# Reshaping a nanobody's interface with a Sphingomonas DUF6894 protein

The target was a DUF6894 domain-containing protein from Sphingomonas, or possibly one domain of it. Its binding site spanned strand, helix and loop residues, with hydrophobic side chains lying alongside several arginines.

Target sequence: MPAYRFRLCTPDHVSHLSEQRELPDLRQAMIAAHGVARRVLRRHRLSTPLHGTLDIEDEAQQPVARILLTDLARQIS

Starting nanobody: QLQLVESGGGLVQAGGSMRLSCAASRNIDFLVLGWHRQAPGKQRELVAKILLVYATYADSVKGRFTISRDNTKNTVYLQMNSLKVEDTAVYYCAASDLLDDRDYWGQGTQVTVSS

Computed backbone of the complex, before any changes:
Amino acid sequence: MPAYRFRLCTPDHVSHLSEQRELPDLRQAMIAAHGVARRVLRRHRLSTPLHGTLDIEDEAQQPVARILLTDLARQIS
Amino acid sequence: QLQLVESGGGLVQAGGSMRLSCAASRNIDFLVLGWHRQAPGKQRELVAKILLVYATYADSVKGRFTISRDNTKNTVYLQMNSLKVEDTAVYYCAASDLLDDRDYWGQGTQVTVSS
């Protein structure tokens, strides 16, 4: 089963990398990543929009998708 | 399967300082980490939490307590300064996993502030 990692990058140059997750394909990885991004936004809710990205990386640590947190926040607001 | 183990509690005089530690059994990068406390006969309350580098605090502890994390040691800390008798409680380490939305709790450590 393919494995993916999520990388959360914010403008303060802090990068957080998840443990590997086995997911069937990129479509399921994107669904999981949107879930993570929504949880980050929900928990952040303090003041200004959170600028940053949630990247999906494959087993070779290649970025294969990106979620812009400001775009997602606009869609769910 | 995340285990959280608190340490550093004990007896301290009012005005004193104490540092609590919470060791996690694995990577904490995608965890929202926090400290809660429960005094006898009271509801458990949030004391501090940290998401990424963003810390928030209960009003009753602002300016006196500081939450921090060391991701290389899988550890979160609570530095408690200017302690008051009303800070007496069992302090619990807590985590919410951003990856699967599960919550985890430690077993707690007693902090007793004597006047």
């Amino acid at each position: 089963m393919p494995a993916y990692r999520f990388r959360l990058c914010t403008p303060d140059h802090v990068s957080h990398l998840s443990e590997q997750r086995e997911l069937p394909d990129l479509r399921q990885a994107m669904i999981a990543a949107h879930g993570v991004a929504r949880r980050v936004l929900r928990r952040h809710r303090l003041s200004t929009p959170l600028h940053g990205t949630l990247d999906i990386e494959d087993e070779a640590q290649q970025p294969v998708a990106r979620i812009l947190l400001t775009d997602l926040a606009r869609q769910i607001s | 399967q995340l285990q959280l183990v608190e340490s550093g509690g004990g007896l301290v005089q009012a005005g004193g300082s104490m540092r609590l530690s919470c060791a996690a059994s694995r990577n904490i990068d995608f965890l929202v980490l926090g400290w809660h406390r429960q005094a006898p006969g009271k509801q458990r309350e949030l004391v501090a939490k940290i998401l990424l580098v963003y810390a928030t605090y209960a009003d009753s502890v602002k300016g006196r307590f500081t939450i921090s994390r060391d991701n290389t040691k899988n550890t979160v800390y609570l530095q408690m300064n200017s302690l008051k008798v009303e800070d007496t409680a069992v302090y619990y380490c807590a985590a919410s996993d951003l990856l699967d939305d599960r919550d985890y709790w430690g077993q707690g450590t007693q902090v007793t502030v004597s006047s």

None of these nanobodies was made or assayed, so every structure and binding effect is a prediction. Numbering runs sequentially along each chain rather than following an antibody scheme. All mutations were in the nanobody, and each mutant was compared with the parent, the best design up to that point.

## F30L + V53S + L99F

F30L + V53S + L99F changed one residue in each binding loop, or CDR, and ranked worse. In CDR1, F30 had reached across the target's strands to helix residue V36. The smaller leucine kept target L8, H16 and S18 but lost F6, L17, V36 and L54. Serine 53 gave up target V14, while F99 picked up A32 and V36 but lacked the backbone hydrogen bond to target R39. No single mutation could be blamed, and the starting design stayed the parent.

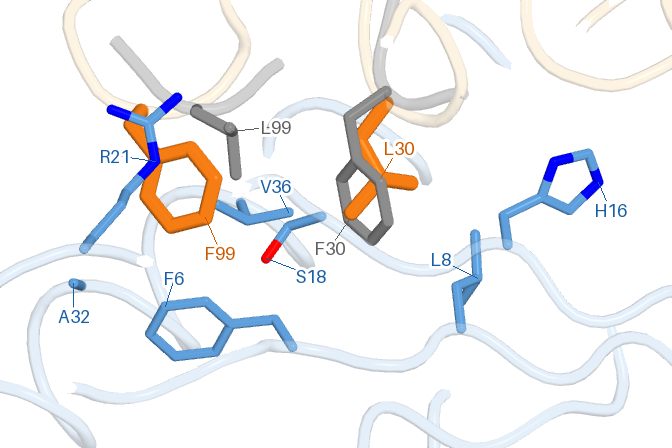
F30L and L99F near target F6, L8 and V36, with old side chains in gray, new ones in orange and target residues in blue. In every panel, a dashed line is a polar contact in that particular model; the text counts only contacts that most of the models share.

## N27H + L51H

N27H + L51H was expected to enhance affinity. In CDR1, N27 had only grazed the target, whereas H27 lay against target E19 and made a backbone hydrogen bond to it. In CDR2, H51 kept leucine's contacts with target R43 and H44 and added a hydrogen bond to the backbone of V40, something a leucine side chain cannot do. Either gain may have helped, although binder D101 lost its salt bridge to target R43. This mutant became the parent.

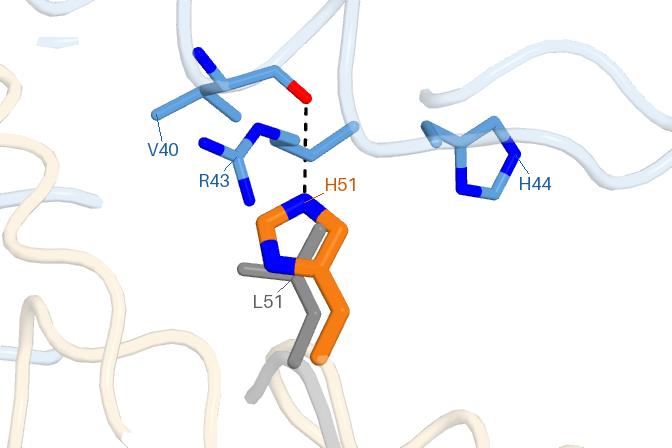
L51H beside target V40, R43 and H44.

## L52I

With L52I in CDR2, the modelled interaction got weaker. Isoleucine still met target L8 and H16 but no longer reached L50, and neighboring binder H51 lost its hold on target V40 and H44. Moving the side chain's branch closer to the backbone may have disturbed how the two neighbors fitted together.

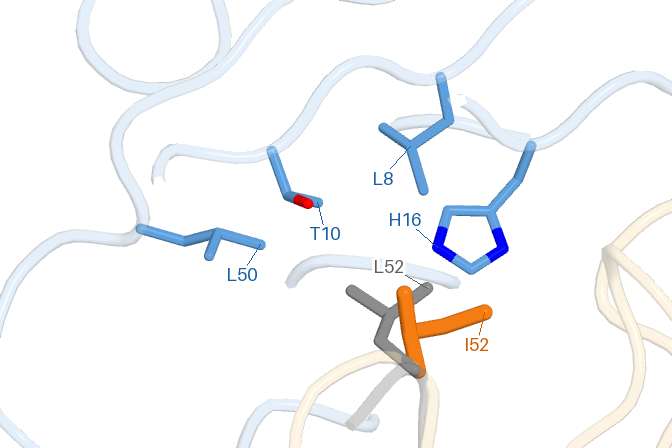
L52I among target L8, T10, H16 and L50.

## F30Y

F30Y was predicted to be very harmful, and the nanobody could no longer be placed reliably on the target. F30 had sat among target F6, L8, V36 and L54. Tyrosine adds only a hydroxyl, which suggests that this hydrophobic pocket lacked either the room or a hydrogen-bonding partner for it.

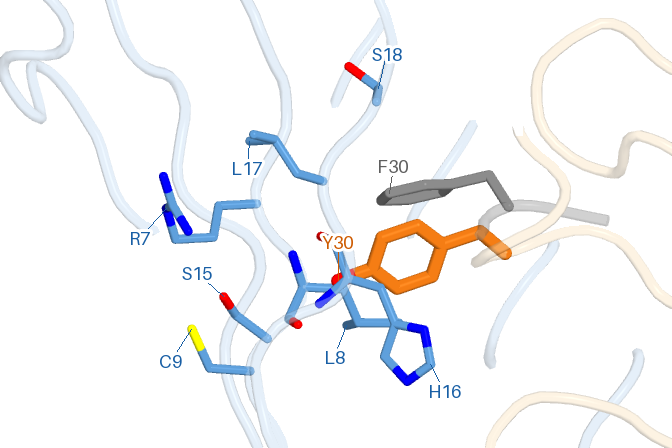
F30Y laid onto the parent's pose, near target L8, H16, L17 and S18.

## D29Y + L98F + L99Y

The aromatic trio D29Y + L98F + L99Y ranked far worse and gave no trustworthy complex. In the parent, D29 had rested on target H16 and L17, while both CDR3 leucines touched the helix and hydrogen bonded through their backbones to target R39. Larger rings may have crowded this arrangement, though their separate effects were unknown.

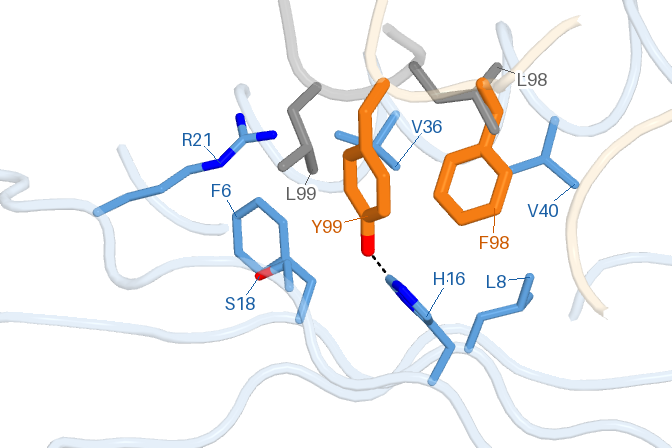
L98F and L99Y with target F6, S18, V36 and V40.

## L52F

L52F was expected to reduce affinity. The ring retained target L8 and H16 and traded L50 for V40. Because both side chains are hydrophobic, shape was the likelier problem, but this small exchange of contacts did not clearly explain the result.

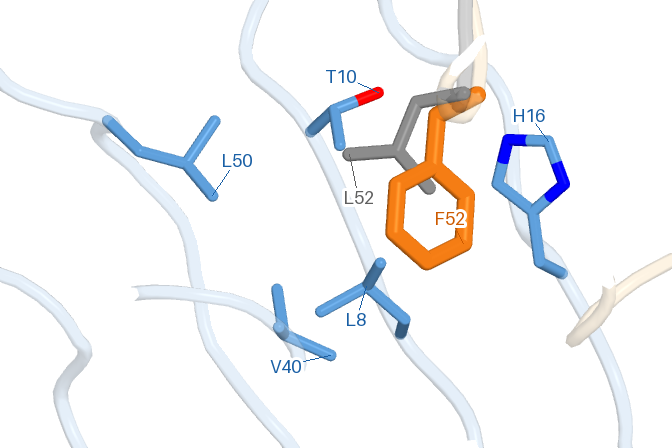
L52F surrounded by target L8, H16, V40 and L50.

## S96F

S96F, in CDR3, was predicted to be harmless, ranking about level with the parent. Serine's hydrogen bond to target R43 gave way to ring contacts with R39 and R43. Aromatic rings can lie favorably along arginines, so one interaction may have paid for the other. The parent kept its serine.

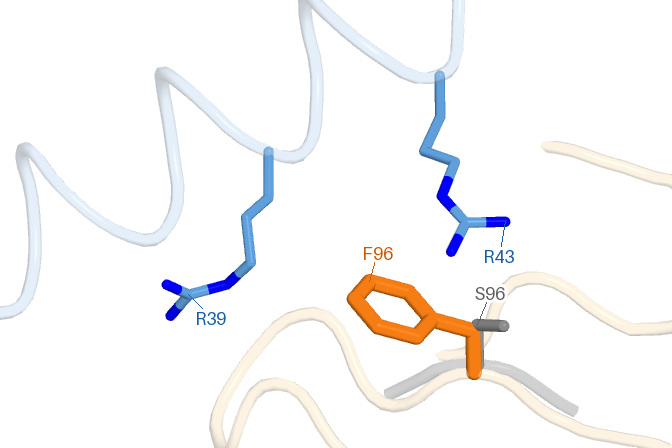
S96F next to target R39 and R43.

## D29I + F30V + L52D

D29I + F30V + L52D was expected to reduce affinity sharply, and no convincing binding arrangement emerged. Valine was probably too short to fill F30's pocket, and aspartate put a charge where L52 had met target L8 and L50. Isoleucine also replaced a polar residue beside target H16 and L17. Any of these could have contributed.

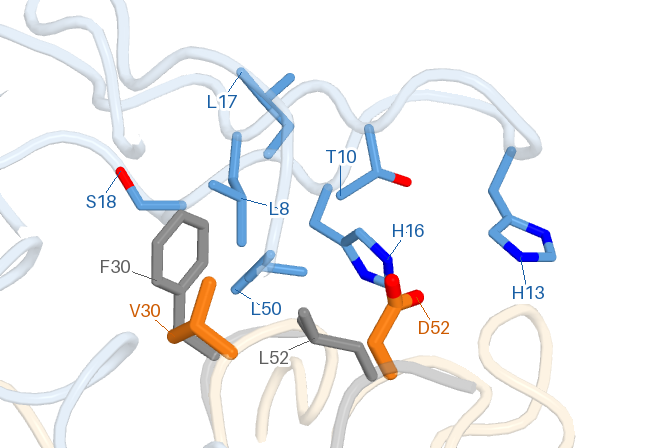
F30V and L52D laid onto the parent's pose, with target L8, H16, S18 and L50.

## V32A + L52I

The pair V32A + L52I ranked far worse. Alanine in CDR1 still touched target R43, and I52 again lost L50. Farther away, binder R26 and H27 both let go of target E19. The drop exceeded that of L52I alone, hinting that trimming position 32 removed some support for CDR1.

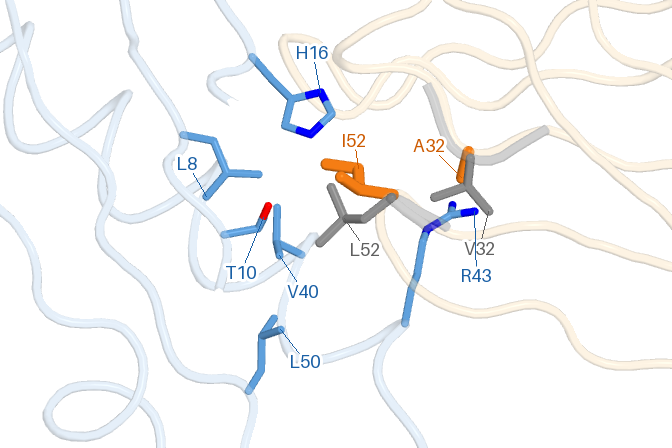
V32A and L52I with target L8, H16, R43 and L50.

## L99F

On its own, L99F was predicted to be helpful. The phenylalanine kept target F6 and V36 and the backbone hydrogen bond to R39, while exchanging S18 for R21 and A32. Its broader ring seemed to fill the space between strand and helix more fully, and binder D101 regained its salt bridge to target R43.

This mutant became the parent. L99F had also appeared in the first mutant, where its companions may have masked a benefit.

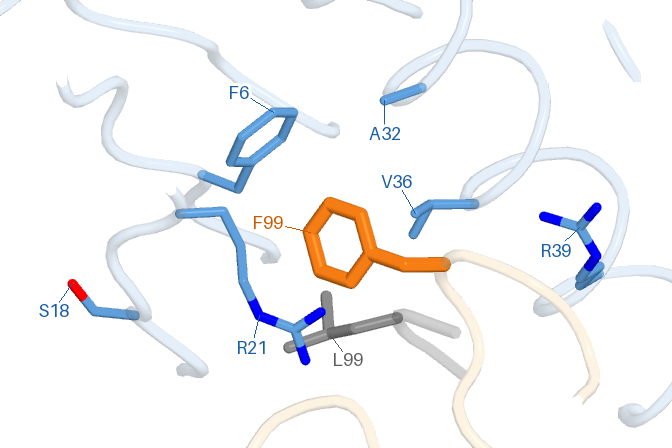
L99F amid target F6, R21, A32, V36 and R39.

## V32D + H51L + L52I

The modelled interaction got stronger with V32D + H51L + L52I. Where valine had simply touched target R43, D32 formed a salt bridge, a plausible source of the gain. The restored L51 lost histidine's bond to target V40 but kept R43 and H44. I52 met target L8 and L17, and binder Y54 took over the contact with target L50.

L52I had ranked worse beside H51, so its effect may have depended on its neighbors, or the other changes outweighed its cost. All three mutations passed into the new parent.

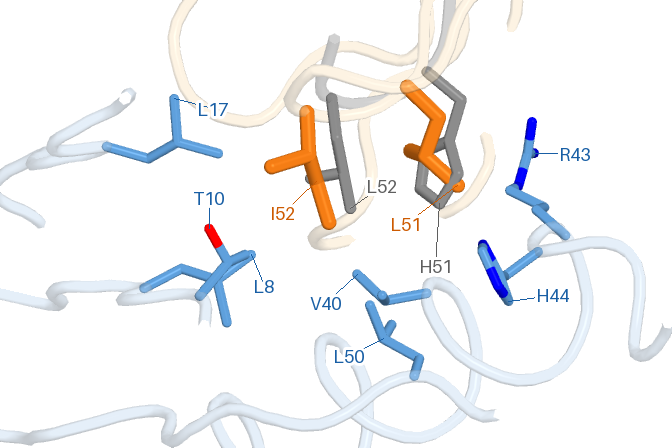
H51L and L52I near target L8, L17, R43 and H44.

## D29M + F99E + D101W

D29M + F99E + D101W was predicted to be highly harmful, leaving no dependable model of the complex. Glutamate brought a charge to F99's largely hydrophobic niche, and tryptophan removed the acid that had paired with target R39 and R43. Methionine also could not reproduce D29's hydrogen bond to the backbone of target S18. Each was a plausible cost.

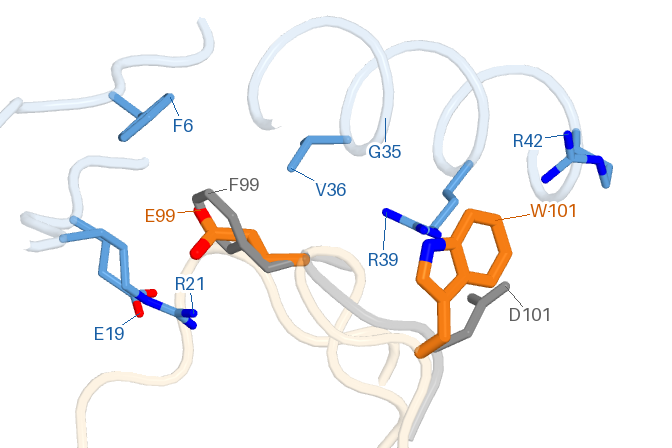
F99E and D101W laid onto the parent's pose, near target F6, V36, R39 and R42.

## D29E + Y54W + S96T

The conservative set D29E + Y54W + S96T ranked worse. The longer E29 lost the hydrogen bond to target S18 and brought its negative charge near target E19. In CDR2, W54 kept tyrosine's partners, target H44 and L50, while T96 made firmer contact with R43. Position 29 was therefore the likeliest cause, although it was not changed alone.

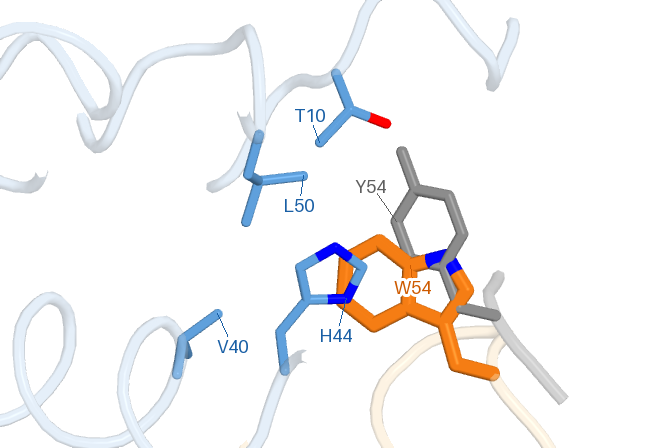
Y54W alongside target T10, V40, H44 and L50.

## L51D

L51D made the modelled interaction much weaker. Leucine had leaned against target R43 and H44, but aspartate scarcely reached R43 and formed no salt bridge. Binder D29 also lost its bond to target S18. Both leucine and histidine had covered this part of the helix, so position 51 apparently needed their bulk more than a charge opposite to arginine's.

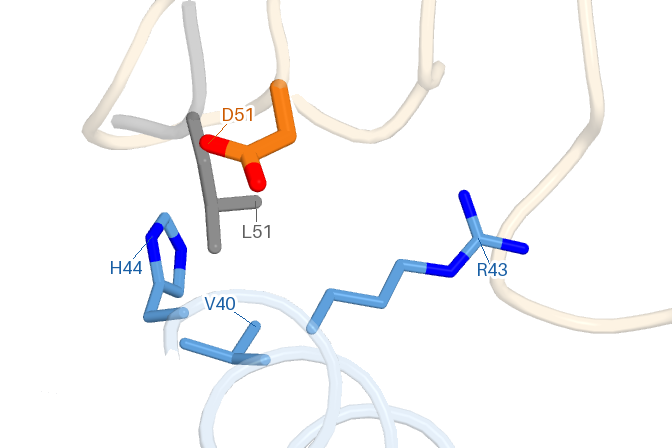
L51D with target V40, R43 and H44.

## D32Y + S96Q

D32Y + S96Q was expected to reduce affinity. Tyrosine stayed against target R43 but gave up the salt bridge, while Q96 gained a hydrogen bond to that arginine, which serine had only brushed. A neutral hydrogen bond was perhaps poor compensation for a charge pair.

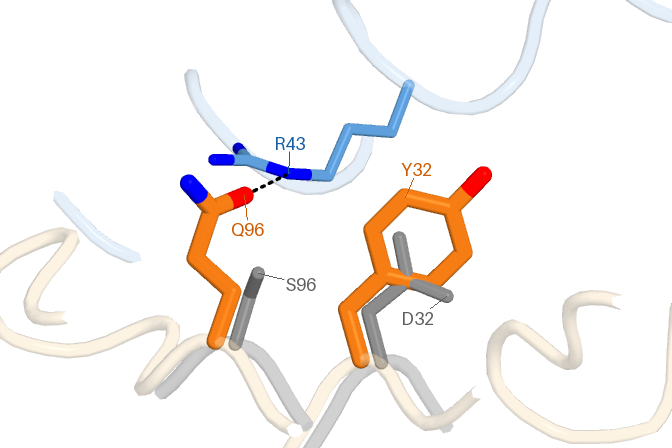
D32Y and S96Q around target R43.

## D29Y + D100E

D29Y + D100E ranked far worse. Tyrosine lost the hydrogen bond to target S18 and only skimmed that strand, and adjacent binder F30 slipped away from target L17. Position 100 in CDR3 made little contact with either side chain, so the damage more probably came from D29Y.

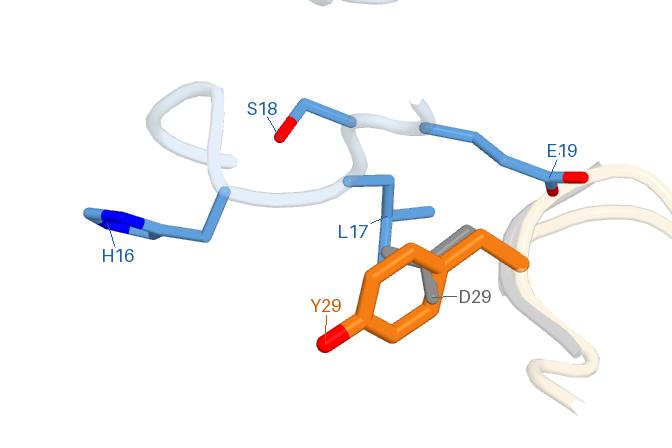
D29Y beside target H16, L17, S18 and E19.

## L98F + F99G

L98F + F99G was predicted to be severely harmful, and the nanobody's position became uncertain. Glycine removed the whole ring that had met target F6, R21, A32 and V36. It may also have loosened the stretch of CDR3 backbone that held target R39. The effect of L98F, where leucine had touched target R43, could not be separated out.

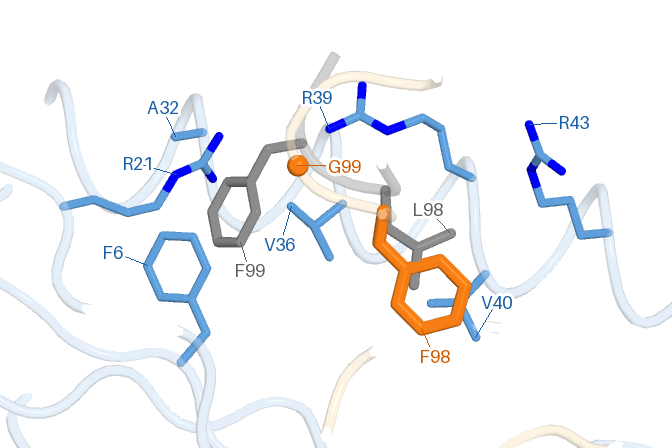
L98F and F99G near target F6, V36, R39 and R43.

## N27H + V32D + L52I + L99F

The best design overall came from the V32D + H51L + L52I mutant. It differed from the start by N27H + V32D + L52I + L99F, since position 51 had returned to leucine. It ranked far better than the starting nanobody, and its interface was predicted with moderate confidence.

Final sequence: QLQLVESGGGLVQAGGSMRLSCAASRHIDFLDLGWHRQAPGKQRELVAKILIVYATYADSVKGRFTISRDNTKNTVYLQMNSLKVEDTAVYYCAASDLFDDRDYWGQGTQVTVSS

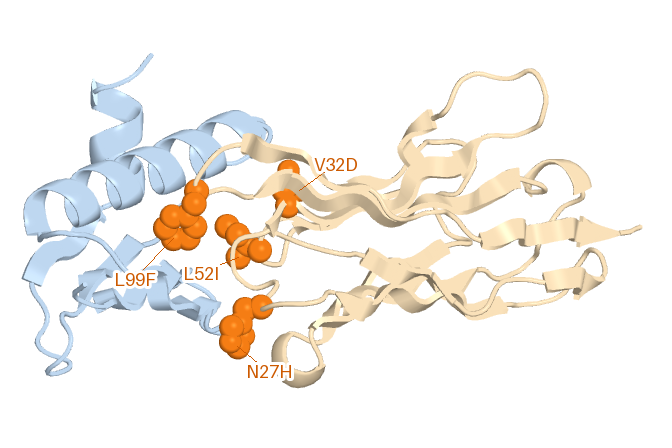
The final complex, with the target in pale blue, the nanobody in pale orange and the side chains that differ from the start as orange spheres.

## What this target wants from a binder

The predictions favored two phenylalanines at the center of the interface. Binder F30 sat among target F6, L8, V36 and L54, and every mutant that replaced it ranked worse, even with tyrosine alone. F99 outranked leucine in the adjoining space by target F6, A32 and V36. CDR2 extended this surface with uncharged side chains: leucine or histidine at 51, leucine or isoleucine at 52 depending on its neighbors, and tyrosine at 54.

Around that center, the favored design placed acids against the target's arginines, with D32 at R43, D97 at R21, and D101 at R39 and R43. The backbone of binder residues 98 and 99 also held target R39, and the short side chain of binder D29 bonded to the backbone of target S18. Position 96 was more forgiving, accepting serine or phenylalanine.

The predictions argued against aspartate at 51 and phenylalanine at 52. Less directly, because the evidence came from combined mutations, they disfavored shrinking either central phenylalanine, putting an acid at 52 or 99, or enlarging residue 29. Negative charge appeared most useful where it could form a salt bridge or hydrogen bond without sacrificing hydrophobic contact.